The target is the type IV secretion protein Rhs from a Planctomycetaceae bacterium.

Target sequence: MKHLMTTVSLLVVWGMQSTALAADPSALVRRTASGSRSASVNYYDRTGKRLGSSRTIGNRTTYYDRSGRVSGVRRGNQRRTTFVDRNGRILERSRTSGNRTLYYDRTGRSTGYSRVQAKRTTFYDRSGRRVGSSRTSGGRTTFYDRSGKITVRSDRHK

Starting binder sequence: MSLSEDQIDAIIRAAMSMEDKYAKKVEKLMESGDPKKIAAAQEDYDFYDSLIEAFVDKDPEAIEALLAKRLKKSFKELYGDDDD

Folding the sequences together gives this model.
Amino acid sequence: MKHLMTTVSLLVVWGMQSTALAADPSALVRRTASGSRSASVNYYDRTGKRLGSSRTIGNRTTYYDRSGRVSGVRRGNQRRTTFVDRNGRILERSRTSGNRTLYYDRTGRSTGYSRVQAKRTTFYDRSGRRVGSSRTSGGRTTFYDRSGKITVRSDRHK
Amino acid sequence: MSLSEDQIDAIIRAAMSMEDKYAKKVEKLMESGDPKKIAAAQEDYDFYDSLIEAFVDKDPEAIEALLAKRLKKSFKELYGDDDD
Repeated sequence: MKHLMTTVSLLVVWGMQSTALAADPSALVRRTASGSRSASVNYYDRTGKRLGSSRTIGNRTTYYDRSGRVSGVRRGNQRRTTFVDRNGRILERSRTSGNRTLYYDRTGRSTGYSRVQAKRTTFYDRSGRRVGSSRTSGGRTTFYDRSGKITVRSDRHK
Repeated sequence: MSLSEDQIDAIIRAAMSMEDKYAKKVEKLMESGDPKKIAAAQEDYDFYDSLIEAFVDKDPEAIEALLAKRLKKSFKELYGDDDD
């Protein structure tokens, strides 16, 4: 009985956080890894306004909002990553096998899935529904919502 | 009889849909407090979670073991010892 009530409490907390994260426009961006061990990337909305940036050194990518404040950190290698928000709380872990990646929340529950085909990545939510895609060419990644509308463009700087 | 990459992708996405359904069923059943129904829904959740990982890893032995275990449970429910 006590374990059931504890489990229900934890699930309610995660449900509320999932709602807040659904409003975050950068969710798909933070899933995209740089192929370089050292990179600086700028992110822009569809009108060209700067949204923020990231900097990768080794297996760590730090994300910055438009004010230059740290919004989160992704750590790990090509097989496994962990993303923490600005408060140090785990938002997401990932596991990659070949061209497929599974995403999990801090409780180990699925949050999504992605598949890479050539230069395109397709993203799916926890129920397997397509939520967006990205395409990478020439150090530039364009992100699309599920209707195919551009949401974010990134440019890597040297 | 190998599966194409698109067929594997379709299976993974279908299994994720089922996993999410049973995750919601567990949450709803915890409101009622029936431990037998909760445990059954959790077993279904765990099966689909394992199936997703086995297909992502392209691990035919894991897939076969999961399907064999599921089939054995189905035979038990139809012909053998009644769990309930």

Every structure and binding outcome here is a computed prediction, with no laboratory measurement behind it.

Q: Step 1 makes two edits in the starting binder's first helix, aspartate 9 to phenylalanine and aspartate 20 to glutamate. Asp9 hydrogen-bonds to the target's Tyr113, forms a salt bridge with Arg115 and lies against both. Asp20 rests on the target's Arg126 and Ser127, pairing with the arginine's charge. How does the variant compare?

A: It ranks far lower, with no reliable binding position, so the starting design stays. Phenylalanine cannot supply Asp9's charge or hydrogen bond, which is a plausible cause, although the longer acid at position 20 may also contribute.

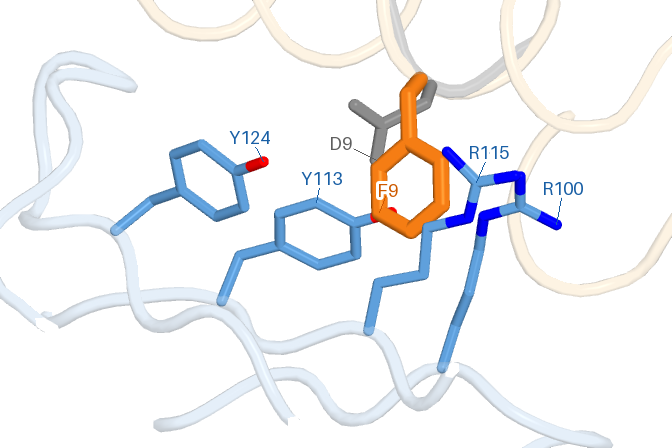
Aspartate 9 to phenylalanine, overlaid on the earlier pose near Tyr113 and Arg115, with the old side chain gray, the new one orange and target residues blue. In every panel, a dashed line is a polar contact in that particular model; the description keeps to bonds found in a majority of the models.

Q: Step 2 changes arginine 13 to tryptophan and aspartate 57 to glutamate. Arg13, in the first helix, lies against the target's Tyr113, Tyr124 and Gly128. Asp57, in the second helix, forms a salt bridge with the target's Arg95 and a hydrogen bond with Ser97. What happens?

A: This variant is expected to be a much weaker binder, and both edits are dropped. Its placement is too uncertain to show new contacts. A rigid ring may fit poorly where flexible arginine lay, or glutamate may overreach Asp57's partners.

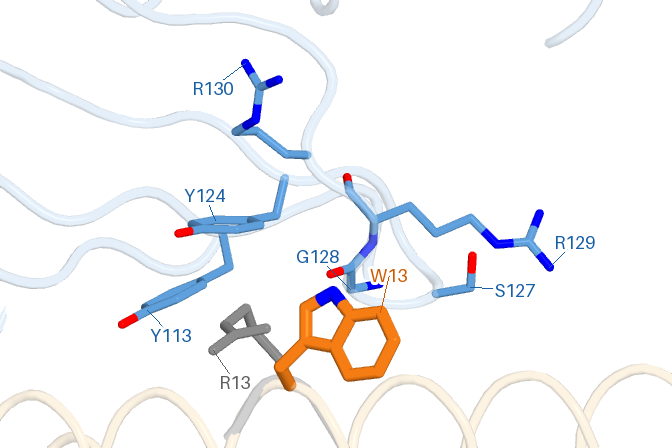
Arginine 13 to tryptophan, overlaid on the earlier pose near the target's Tyr113, Tyr124 and Gly128.

Q: Step 3 edits the second helix, changing tyrosine 45 to leucine and glutamate 53 to alanine. Tyr45 only grazes the target's Arg109 and Ser110, while Glu53 hydrogen-bonds to the target's Tyr104. Where does this pair rank?

A: It ranks lower than the starting design, which is kept. No dependable complex emerges. Removing an acid from beside an arginine-rich surface may be costly, but losing Tyr45 could matter too.

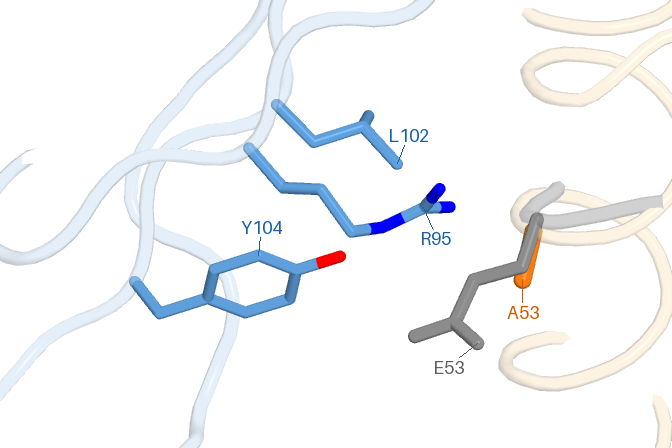
Glutamate 53 to alanine, overlaid on the earlier pose near the target's Arg95, Leu102 and Tyr104.

Q: Step 4 changes isoleucine 12 to valine and alanine 23 to glutamate, both in the first helix. Ile12 sits against the target's Arg100 and Tyr113, and Ala23 just brushes the target's Arg109. What is the result?

A: The pair ranks far worse and is discarded, with no clear docking arrangement. Valine is one carbon smaller than isoleucine and may leave a gap against the target, though the new charge at position 23 cannot be ruled out.

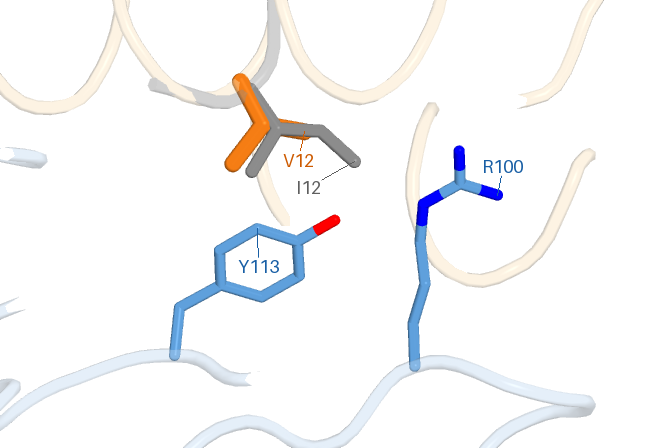
Isoleucine 12 to valine, overlaid on the earlier pose beside the target's Arg100 and Tyr113.

Q: Step 5 changes glutamate 5 to methionine and glutamate 27 to methionine in the first helix. Glu5 has a salt bridge and a backbone hydrogen bond with the target's Arg100. Glu27 forms a salt bridge with the target's Arg109. How does the design fare?

A: A much weaker binder is predicted, so the starting design remains. The variant finds no convincing position on the target. Methionine is about as long as glutamate but neutral, so lost charge pairing at either site or both is a likely explanation.

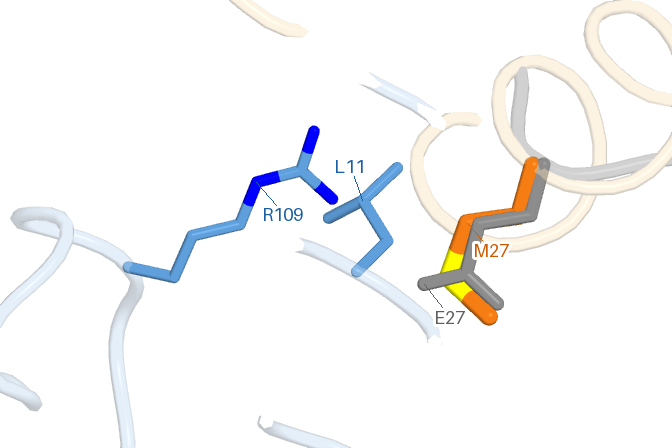
Glutamate 27 to methionine, overlaid on the earlier pose near the target's Leu11 and Arg109.

Q: Step 6 makes a single edit, valine 56 to phenylalanine. Val56, in the second helix, nestles against the target's Leu102. What does the substitution do?

A: It ranks far lower and is not kept. The resulting complex is uncertain, but both side chains are hydrophobic, which points to size or shape. The space beside Leu102 probably suits a compact residue better than an aromatic ring.

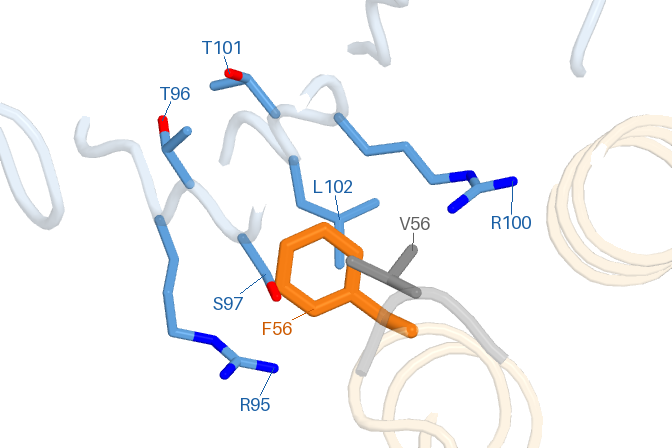
Valine 56 to phenylalanine, with the target's Arg95, Ser97, Arg100 and Leu102.

Q: Step 7 changes aspartate 57 to tryptophan in the second helix. Asp57 is the partner of the target's Arg95 and Ser97. How does this compare with the starting design?

A: The variant ranks far worse, lacks a trustworthy binding position and is set aside. Tryptophan removes the charge and adds considerable bulk. The glutamate in step 2 also fared poorly, albeit alongside another edit, so this site may need an acid that is also short.

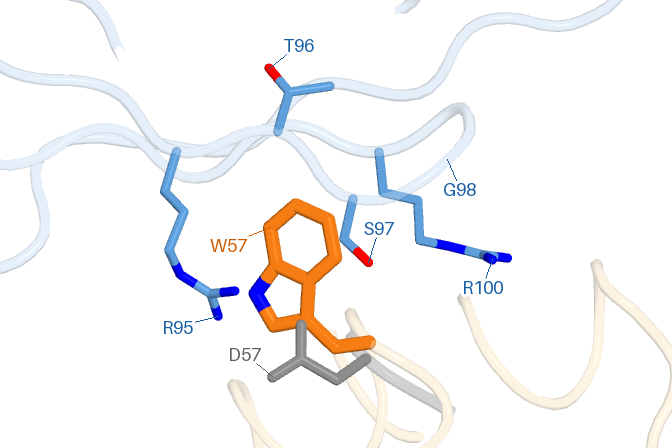
Aspartate 57 to tryptophan, overlaid on the earlier pose near the target's Arg95 and Ser97.

Q: Step 8 changes glutamate 5 to alanine and aspartate 9 to lysine. These acids, a helical turn apart, pair with the target's Arg100 and Arg115 respectively, and Asp9 also hydrogen-bonds to Tyr113. What is the outcome?

A: Binding is expected to be much weaker, and neither edit is carried forward. No well-defined complex is predicted. The pair removes acids and puts a positive charge near target arginines, probably trading attraction for repulsion.

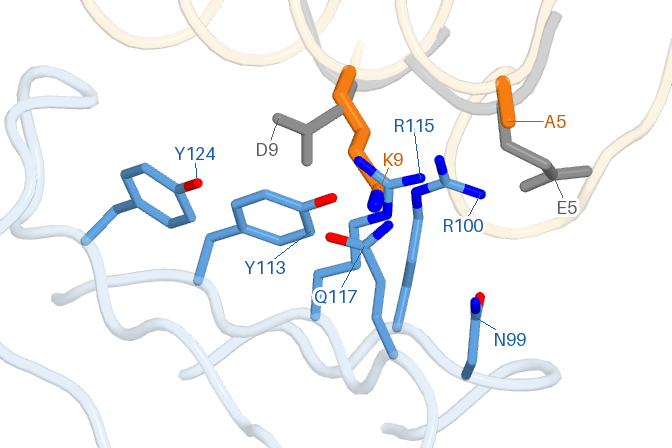
Glutamate 5 to alanine and aspartate 9 to lysine, overlaid on the earlier pose near the target's Arg100, Tyr113 and Arg115.

Q: Step 9 changes glutamate 19 to arginine in the first helix. Glu19 makes only glancing contact with Ser110, in a target loop. How does the variant rank?

A: It ranks far higher and becomes the best design so far. Arg19 hydrogen-bonds to Ser110. Nearby, the binder's Arg13 trades packing on the target's Gly128 for a hydrogen bond to its backbone, Met16 gains contact with the target's Ser127, and Asp20 stops packing against the target's Arg126. Arginine's reach and hydrogen-bond donors probably help secure this part of the helix, even on a positively charged target.

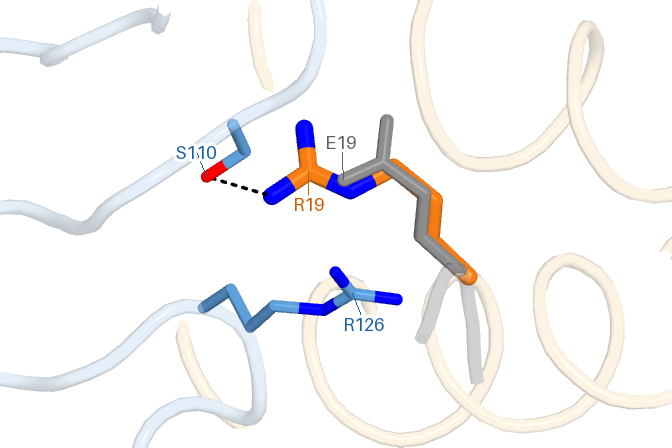
Glutamate 19 to arginine, with the target's Ser110 and Arg126.

Q: Step 10 starts from the Arg19 design and changes glutamate 53 to aspartate. In this design, Glu53 of the second helix has a salt bridge to the target's Arg95 as well as its hydrogen bond to Tyr104. What follows?

A: The ranking is essentially unchanged, so Glu53 stays. Asp53 keeps the salt bridge but loses the hydrogen bond, while the binder shifts and its Arg13 again rests on the target's Gly128. Together with step 3, this suggests that the charge matters more here than the bond to Tyr104.

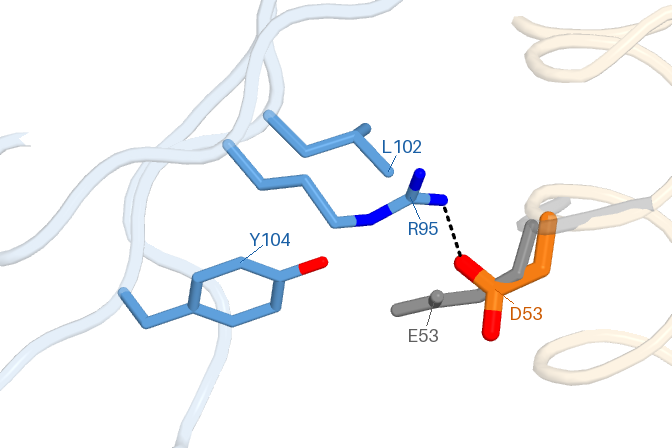
Glutamate 53 to aspartate, with the target's Arg95, Leu102 and Tyr104.

Q: Step 11 changes isoleucine 12 to alanine. Ile12, in the first helix, lies against the target's Arg100 and Tyr113. How does this compare with the best design so far?

A: The variant is expected to be a far weaker binder, and Ile12 is retained. Its position on the target is unresolved. A lone methyl group probably cannot cover the tyrosine ring and the arginine's hydrocarbon stem. This agrees with step 4, and here the loss can be assigned to position 12 alone.

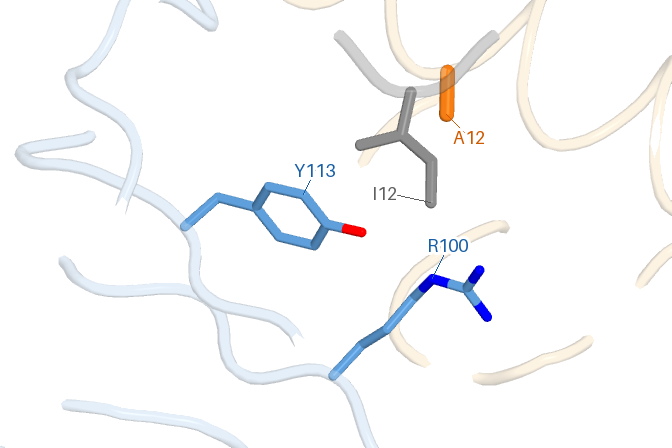
Isoleucine 12 to alanine, overlaid on the earlier pose beside the target's Arg100 and Tyr113.

Q: Step 12 changes glutamate 5 to aspartate and glutamine 42 to lysine. Glu5, in the first helix, holds the target's Arg100 through a salt bridge and a backbone hydrogen bond. Gln42, in the second helix, has no lasting contact with the target. Where does the pair land?

A: It ranks better, and both edits join Arg19 in the best design so far. Asp5 keeps the links to Arg100 and adds a hydrogen bond to the target's Asn99 and a salt bridge to Arg115. The binder's Arg13 returns to packing on the target's Gly128 instead of bonding to its backbone. Lys42 stays clear of the target. The shorter acid seems well placed among these polar partners, but neither edit is tested alone, so the credit cannot be divided.

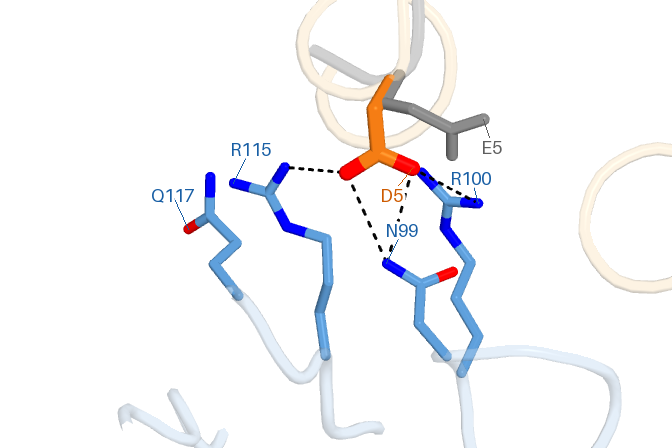
Glutamate 5 to aspartate, with the target's Asn99, Arg100 and Arg115.

Q: Step 13 changes isoleucine 52 to valine in the second helix. In the best design so far, Ile52 makes only light contact with the target's Leu102. What is the effect?

A: The two designs rank about level, and the edit is not adopted. Val52 settles against Leu102, yet this brings no clear gain. The position appears to accept either branched hydrophobic side chain.

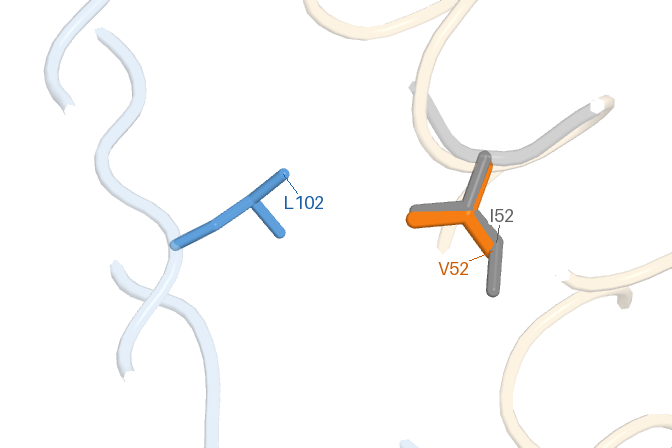
Isoleucine 52 to valine, beside the target's Leu102.

Q: Step 14 changes aspartate 9 to valine in the first helix and valine 56 to methionine in the second. Asp9 bonds to the target's Tyr113 and Arg115. Val56 touches the target's Leu102 and has a backbone hydrogen bond with Ser97. How does the variant do?

A: It ranks far lower, with no credible docking position, and both edits are dropped. Either could be responsible. Valine removes the acid at position 9, as in steps 1 and 8, and methionine enlarges position 56, as phenylalanine does in step 6.

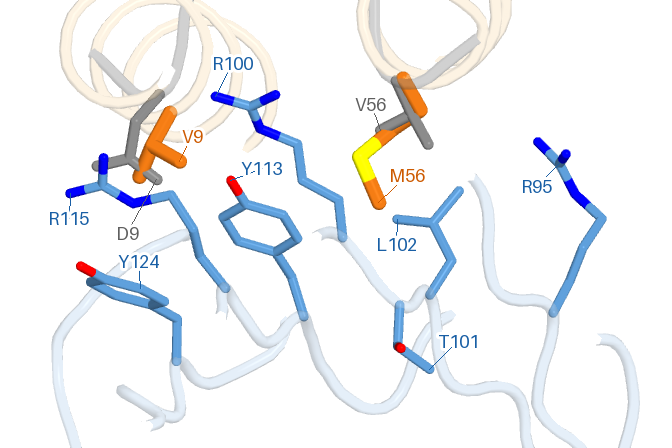
Aspartate 9 to valine and valine 56 to methionine, overlaid on the earlier pose near the target's Leu102, Tyr113 and Arg115.

Q: Step 15 changes arginine 13 to tyrosine. Arg13, in the first helix, lies across the target's Tyr113, Tyr124 and Gly128. What is predicted?

A: A weaker binder is expected, so Arg13 stays. Tyr13 keeps only the Gly128 contact, and the binder shifts. Its Asp5 now touches the target's Arg115 without a salt bridge, Asp9 stops packing on Arg115, and Ile12 leaves the target's Arg100. New links from Asp9 to Arg100 and from Asp20 to the target's Ser127 evidently do not compensate. As step 2 also suggests, a stiff ring may follow this surface less well than arginine does.

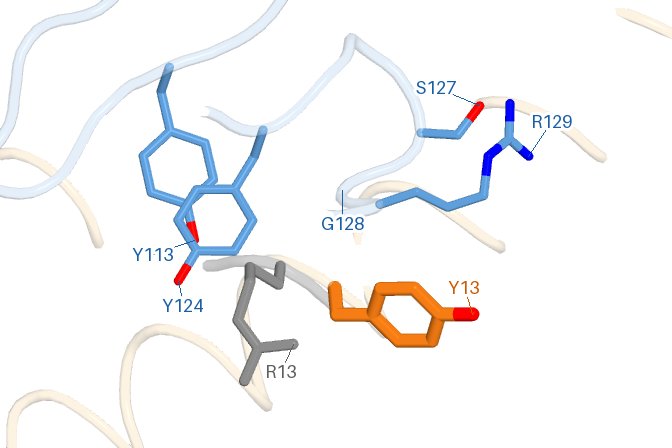
Arginine 13 to tyrosine, with the target's Tyr113, Tyr124 and Gly128.

The best design overall comes from step 12 and carries glutamate 5 to aspartate, glutamate 19 to arginine and glutamine 42 to lysine. It ranks far higher than the start, and its interface is predicted with confidence.

Final binder sequence: MSLSDDQIDAIIRAAMSMRDKYAKKVEKLMESGDPKKIAAAKEDYDFYDSLIEAFVDKDPEAIEALLAKRLKKSFKELYGDDDD

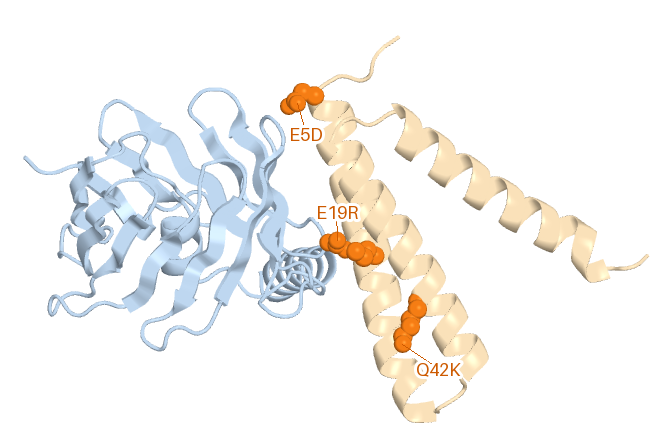
The final complex, with the target pale blue, the binder pale orange and the side chains that differ from the start as orange spheres.

The predictions favor a binder that meets this target's arginines with well-placed acids. In the first helix, Asp5, Asp6 and Asp9 gather around the target's Arg100 and Arg115, and Asp20 pairs with Arg126. In the second, Asp57 and either acid at position 53 engage the target's Arg95.

Between these charges, the favored side chains fit closely. The binder's Ile12 covers the target's Arg100 and Tyr113, flexible Arg13 spans Tyr113 and Tyr124, and compact Val56 meets Leu102. Met16, never varied, lies across Tyr113 and the loop from Arg126 to Gly128. Position 19 favors arginine, which in the final model hydrogen-bonds to the target's Ser110 and the backbone of Arg126, while position 52 accepts isoleucine or valine.

The predictions argue against shrinking position 12, enlarging position 56, or placing aromatic rings at 13 or 57. They also discourage removing the acids at 5 and 9, although that evidence comes only from paired edits.